# Substitutions in a minibinder against a bacterial PPC domain-containing protein

The binder covers a surface of strands and loops, edged by a helix, on a bacterial PPC domain-containing protein. Acidic and basic side chains mingle there with exposed hydrophobic ones.

Target sequence: MEYEEGKTGRIFVLRFDHGDDFVSLIHSFAKEKQIKIGYLHVIGAFLASDIVTGPKRPVLPPQLNWTSFSEGWEVLGFGTILWENGEPRIHVHAGLGKGKNTLLGCVRKRADVFLTIEAVITEITDIKACRKFNRKAGVSILDFT

Starting binder, 92 residues: NDDGMNVNALSEKEKDELILSLIRKEFKKAKEKGLVSSVSDEELEVIAEAGMNKLSDYTYVIPMVKLDLKKKVRTFVKGFVEQVKADDAAAN

This is the structural model for those sequences.
């Protein structure tokens, strides 16, 4: 386990509107506001997307399960904001609900907002951290350099 | 030479195939330079697929032509080669 201690920076409250591209807008917002490290909470609904619903097998690097949903789902999401090679990297996991069905996964592709999304972004300051591709893991992980 | 081609307009399959081909090309260059001699062809392919999965994420958030994608592929491969070099040094 590795750690760094930081402080709360700026806090942003965002409203997304129906039909907005959630993934693209969060990325562009983080870049525009130069949010180097942060976390976000998300409440609302997605119309449709493809999400990563975990690894196929418990091996590194993992092969990914992809699951599609459509027709509007409730969303509770949490994510982190870091940077890799000069670009924001937004890592969001969402719990999704529709009727009696639930999904949980990583949102990476276009996710259209249904009706609205409310998001709170909290910036973290006084830490040097980024995402860096890790050969052993076969994915980019948090790096304190 | 189609460095101006709009990557974002490609299908998901076409994006994945393009990214993978670019990574494999860069790995071939690195092999020719002896920069990854300690790495099996099997591992190079596994890492190429991992790199493809990682780099495809950019196509959903950033406007990108093929030249931009080539630059990101070169940065990815350079980072991997640096890790290989560090790992080889630590093993000796």
């Amino acid at each position: 386990m590795e750690y760094e201690e930081g402080k709360t920076g700026r806090i942003f409250v965002l409203r997304f509107d129906h039909g907005d591209d959630f993934v693209s807008l969060i990325h562009s917002f983080a870049k525009e506001k130069q949010i180097k490290i942060g976390y976000l909470h998300v409440i609302g609904a997605f119309l449709a997307s493809d999400i990563v619903t975990g690894p196929k097998r418990p091996v590194l690097p993992p092969q990914l399960n992809w699951t599609s949903f459509s027709e509007g789902w409730e969303v509770l999401g949490f994510g982190t904001i870091l940077w890799e090679n000069g670009e924001p990297r937004i890592h969001v996991h969402a719990g999704l609900g529709k009727g009696k069905n639930t999904l949980l996964g990583c949102v990476r592709k276009r996710a259209d907002v249904f009706l609205t999304i409310e998001a709170v972004i909290t910036e973290i300051t006084d830490i040097k951290a980024c995402r860096k591709f890790n050969r052993k893991a076969g994915v980019s992980i948090l790096d304190f350099t | 030479n189609d460095d101006g081609m709009n990557v974002n307009a490609l299908s998901e399959k076409e994006k994945d195939e393009l990214i993978l081909s670019l990574i494999r090309k860069e790995f071939k260059k690195a092999k020719e330079k002896g920069l990854v001699s300690s790495v099996s062809d099997e591992e190079l392919e596994v890492i190429a697929e991992a790199g493809m999965n990682k780099l495809s994420d950019y196509t959903y958030v950033i406007p990108m032509v093929k030249l931009d994608l080539k630059k990101k592929v070169r940065t990815f491969v350079k980072g991997f080669v640096e890790q290989v070099k560090a790992d080889d040094a630590a093993a000796n």

At the outset, the binder's second helix reaches from target Pro61 and Phe133 to Val23 and His27, while its third helix meets target Asn85, Phe133 and Arg135. All structures and binding outcomes here are computational predictions rather than measurements. Each step modifies the best design so far, the incumbent, and is compared with it.

Step 1. Q83W+V84E is predicted to be strongly deleterious. In the third helix, tryptophan replaces a glutamine that hydrogen-bonds to the backbone of target Phe133 and Arg135, and glutamate replaces a valine that grazes Arg135. Losing those bonds may matter, but the variant cannot be placed reliably on the target.

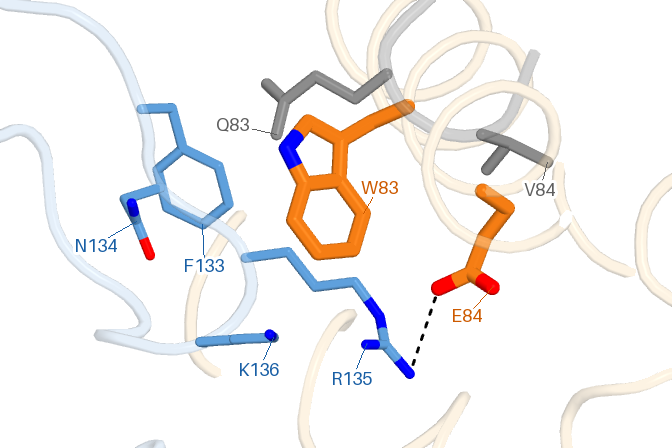
Q83W+V84E near target Phe133 and Arg135, with old side chains gray, new ones orange and target residues blue. These views use one predicted model apiece and draw its polar contacts as dashes; the text goes by what most predictions agree on, which may be fewer bonds.

Step 2. With E12F+A50L+V84L, predicted affinity falls sharply, and no dependable binding geometry emerges. Phenylalanine cannot keep the salt bridge from binder Glu12 to target Lys109, and leucine may be too large where binder Ala50 meets target Phe133 and Gly138.

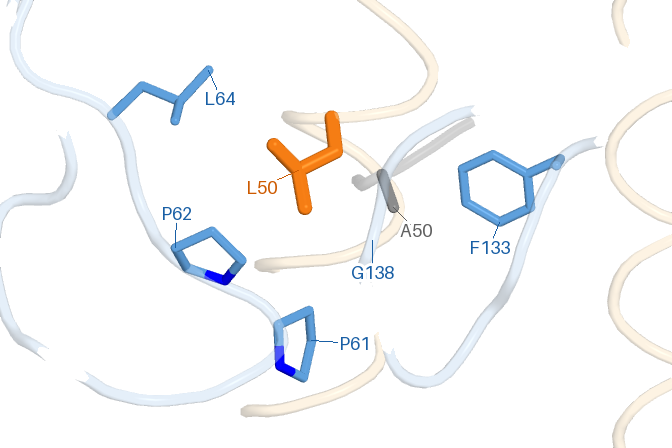
A50L near target Pro61, Phe133 and Gly138.

Step 3. V39W+Q83L comes out far behind in the prediction. Binder Val39, in a loop, only brushes target Arg135, while leucine at 83 lacks glutamine's hydrogen-bonding amide. The modelled complex is too uncertain to reveal new contacts.

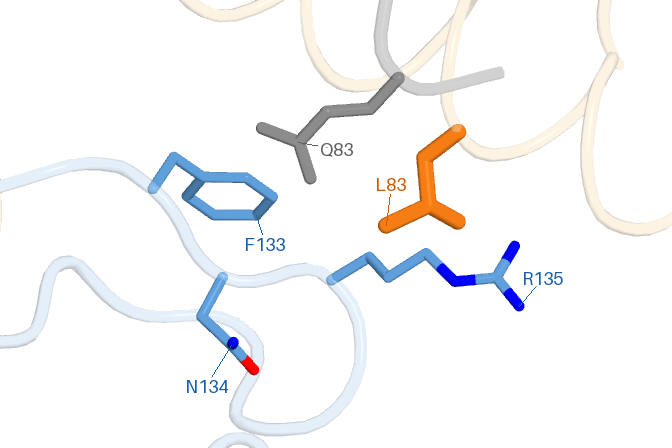
Q83L beside target Phe133, Asn134 and Arg135.

Step 4. M5L+K54N is predicted to boost binding, and both substitutions are carried forward. In the second helix, binder Lys54 gives up a salt bridge to target Glu84, and Asn54 instead hydrogen-bonds to target Arg89 and Ser140. Binder Tyr58 gains a bond to the backbone of target Glu84. Position 5 makes no steady contact either way, so the asparagine is the likelier contributor.

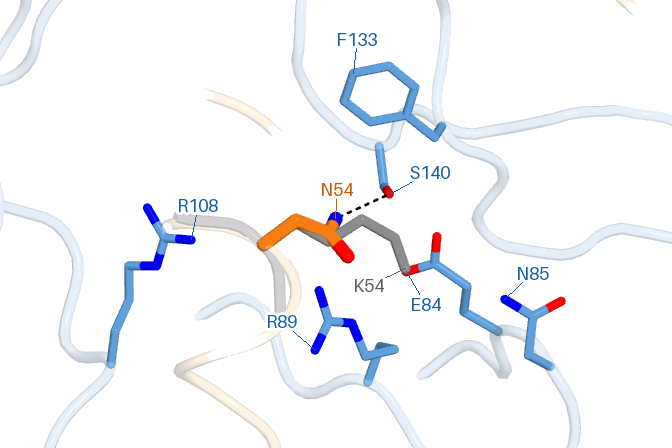
K54N among target Glu84, Arg89 and Ser140.

Step 5. With E12D+K72R, the modelled interface improves, giving a new incumbent. Binder Asp12, in the first helix, keeps the salt bridge to target Lys109 and remains near the like-charged Asp50. Binder Lys72 scarcely reaches target Glu87, whereas Arg72 forms a salt bridge with it and hydrogen-bonds to the backbone of target Asn85, plausibly thanks to its broad guanidinium group. Binder Asn53 also settles against target Leu64.

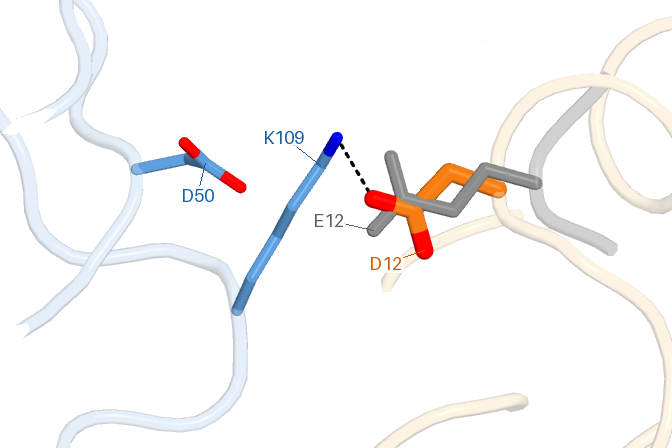
E12D beside target Asp50 and Lys109.

Step 6. V46I+E49K+A86E is predicted to diminish binding. Binder Ile46 rests on target Pro61 as valine does, position 49 loses a faint contact with target Gln63, and position 86 stays unengaged. The cost may be indirect: binder Asn53 and Asp57 let go of target Arg108, and Asn53 also leaves target Leu64.

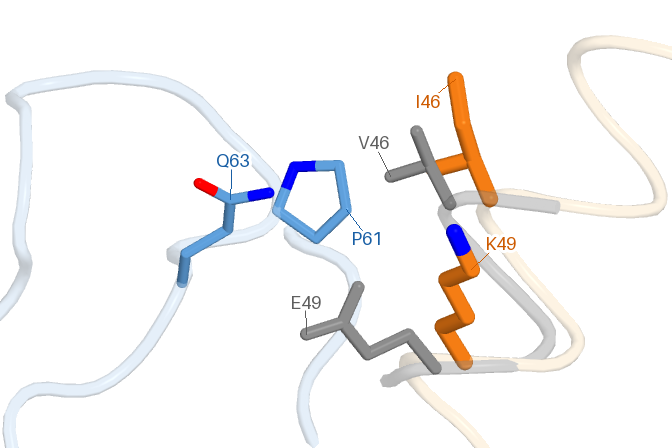
V46I+E49K near target Pro61 and Gln63.

Step 7. For E43S+V61Q+Q83E, predicted affinity falls steeply. Serine removes the salt bridge from binder Glu43 to target Arg135. Binder Glu83 loses the bonds to the backbone of target Phe133 and Arg135, probably because a carboxylate, unlike an amide, cannot donate hydrogen bonds. Binder Gln61 still lies against target Val23 and His27.

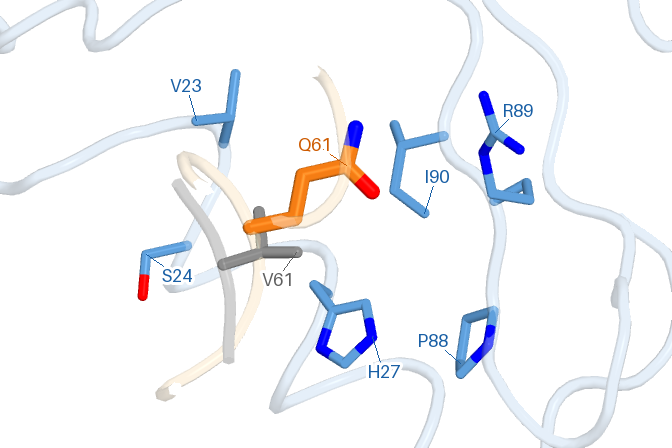
V61Q beside target Val23 and His27.

Step 8. N54V+R72K comes out behind in the prediction. Binder Val54 touches target Phe133 but forfeits the hydrogen bonds to Arg89 and Ser140, and lysine at 72 only skims target Asn85 and Glu87. The added hydrophobic contact apparently does not repay these polar losses.

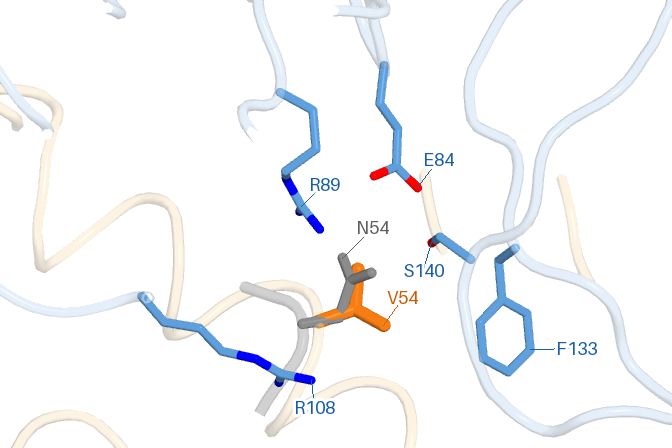
N54V among target Arg89, Phe133 and Ser140.

Step 9. A50S+Y60E+Q83I is predicted to be deleterious. Binder Ser50 and Glu60 add hydrogen bonds to the backbone of target Gly138 and Arg110, respectively. Binder Ile83 still touches target Phe133 and Arg135 but cannot bond to their backbone as glutamine does, a loss that may outweigh the gains.

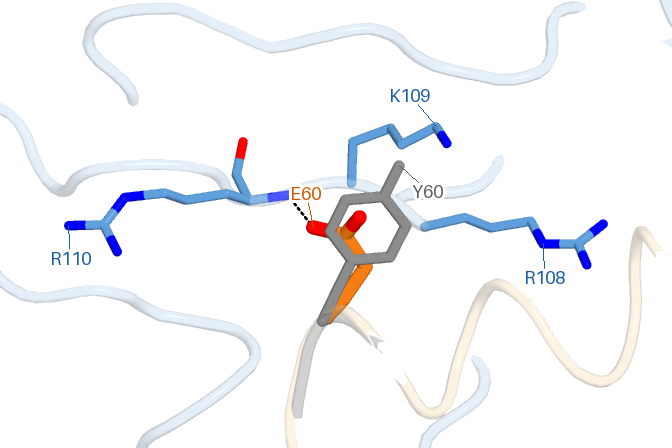
Y60E near target Lys109 and Arg110.

Step 10. I47T+N54H is predicted to be neutral, so the incumbent stays. Threonine loses the contact between binder Ile47 and target Phe133. Binder His54 picks up contact with that ring while hydrogen-bonding to target Arg89 and Ser140, so the changes may offset each other.

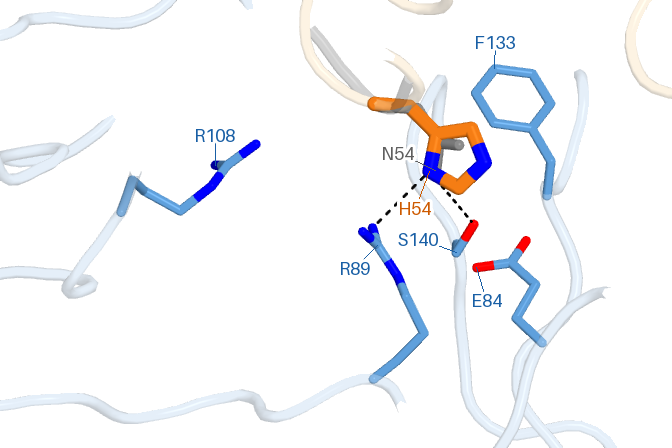
N54H among target Arg89, Phe133 and Ser140.

Step 11. With I47F+F76Y, the modelled interface deteriorates. Binder Phe47 spreads across target Pro61, Phe133 and Arg135, and binder Tyr76 retains contact with Phe133. Binder Ala50 trades target Gly138 for Pro61, hinting that the added bulk shifts the helix, though the contacts give no clear explanation.

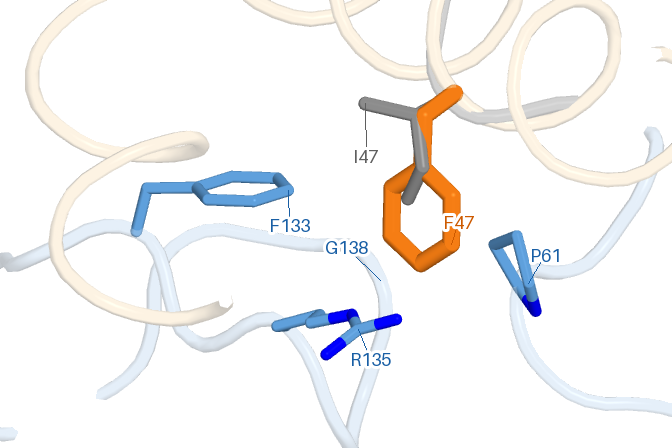
I47F beside target Pro61, Phe133 and Arg135.

Step 12. I47V+A50H is predicted to diminish binding greatly. Both positions still touch target Phe133, but binder His50 meets target Val139 instead of Gly138. Binder Asn54 loses target Ser140, and binder Phe76 loses Phe133. Histidine probably disturbs a close fit that alanine allows.

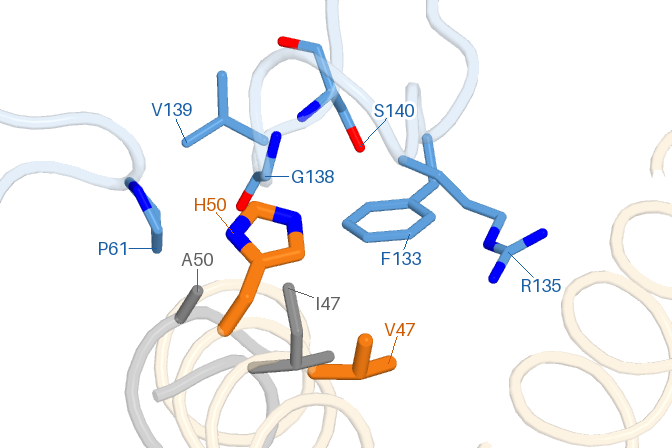
I47V+A50H near target Phe133, Gly138 and Val139.

Step 13. E32A+L67A+D87E comes out ahead in the prediction and becomes the incumbent. Binder positions 32 and 67 have no steady target contact before or after. Binder Glu87 keeps aspartate's salt bridge to target Arg135, while binder Gln83 stops packing against that arginine. The longer acid may reach more comfortably, but the contacts do not explain the gain.

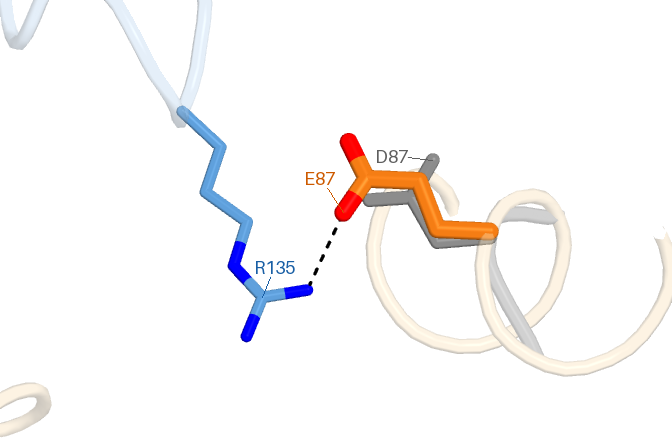
Binder substitution D87E beside target Arg135.

Step 14. With N53D+V61I+I62M, predicted affinity falls. Binder Asp53 gains a salt bridge to target Arg108 but leaves Leu64. Binder Ile61 keeps its packing and adds a backbone hydrogen bond to target His27, and loop residue Met62 stays on target Glu87. Losses elsewhere may dominate, including binder Asp12's salt bridge to target Arg110 and binder Asn54's backbone bond to target Arg89.

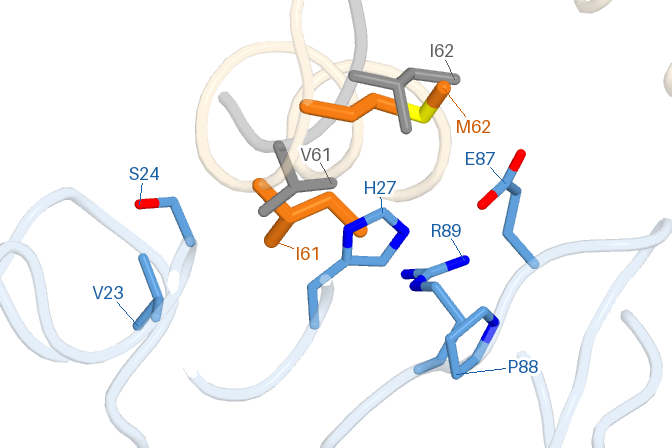
V61I+I62M near target Val23, His27 and Glu87.

Step 15. E43D+Y60H is predicted to be highly deleterious. Binder Asp43 keeps its charge yet loses target Arg135, presumably because it is too short. Binder His60 lies against target Lys109 as tyrosine does, while binder Asp12 loses its salt bridge to target Arg110.

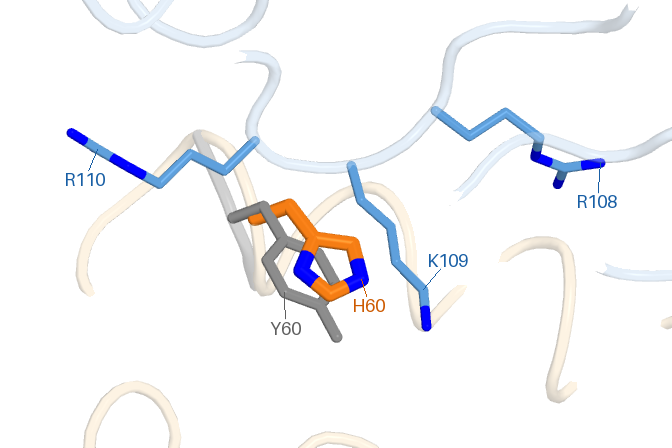
Y60H beside target Arg108, Lys109 and Arg110.

Step 16. With D57F+Y58F+Y60S, the modelled interface deteriorates severely. Binder Phe57 exchanges salt bridges to target Arg89 and Arg108 for packing against Val23, His27, Arg89 and Ile90. Binder Phe58, lacking a hydroxyl, loses the bond to the backbone of target Glu84, and binder Ser60 no longer reaches target Lys109. Hydrophobic contact seems a poor replacement for this polar network.

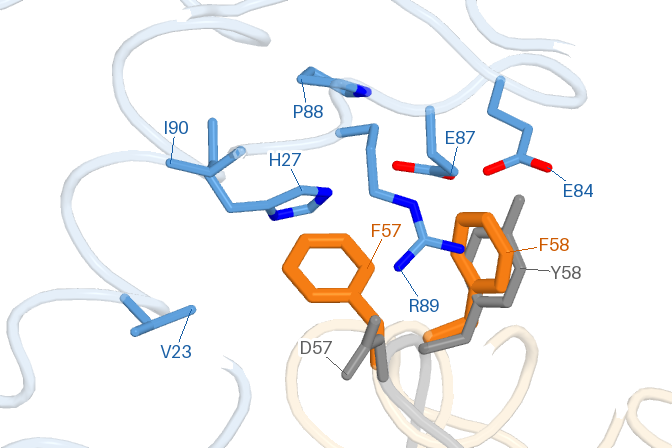
D57F+Y58F near target His27, Glu84 and Arg89.

The best design is the incumbent from step 13, which carries M5L+E12D+E32A+K54N+L67A+K72R+D87E. It comes out far ahead of the start in the prediction, with a confidently modelled interface.

Final binder: NDDGLNVNALSDKEKDELILSLIRKEFKKAKAKGLVSSVSDEELEVIAEAGMNNLSDYTYVIPMVKADLKKRVRTFVKGFVEQVKAEDAAAN

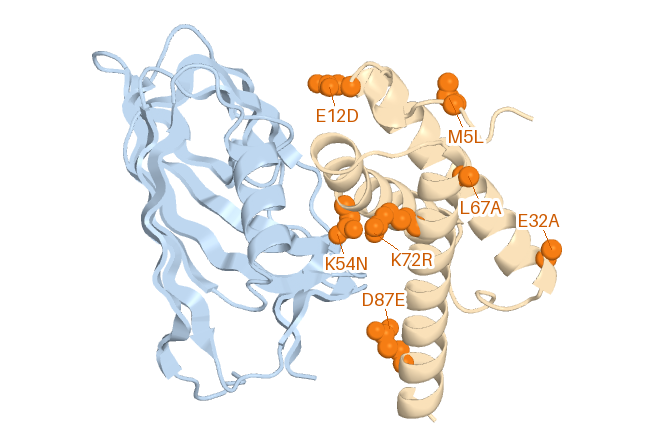
The final complex, with the target pale blue, the binder pale orange and substituted side chains as orange spheres.

The predictions favor acids facing the target's basic residues: binder Glu43 and Glu87 at Arg135, binder Asp57 at Arg89 and Arg108, and binder Asp12 at Lys109 and Arg110. They also favor hydrogen-bond donors to the target backbone, namely binder Gln83, Tyr58 and Arg72, the last also pairing with target Glu87. Binder position 54 suits a neutral polar side chain, asparagine or perhaps histidine, that engages target Arg89 and Ser140.

For packing, the preferred design keeps a small Ala50 and an aromatic Phe76 against target Phe133, Tyr60 against target Lys109, and Val61 against target Val23 and His27. The predictions argue against bulk at binder position 50, shortening Glu43, replacing Gln83, and trading polar bonds for hydrophobic contact. Because every step combines substitutions, each single-position preference remains an inference.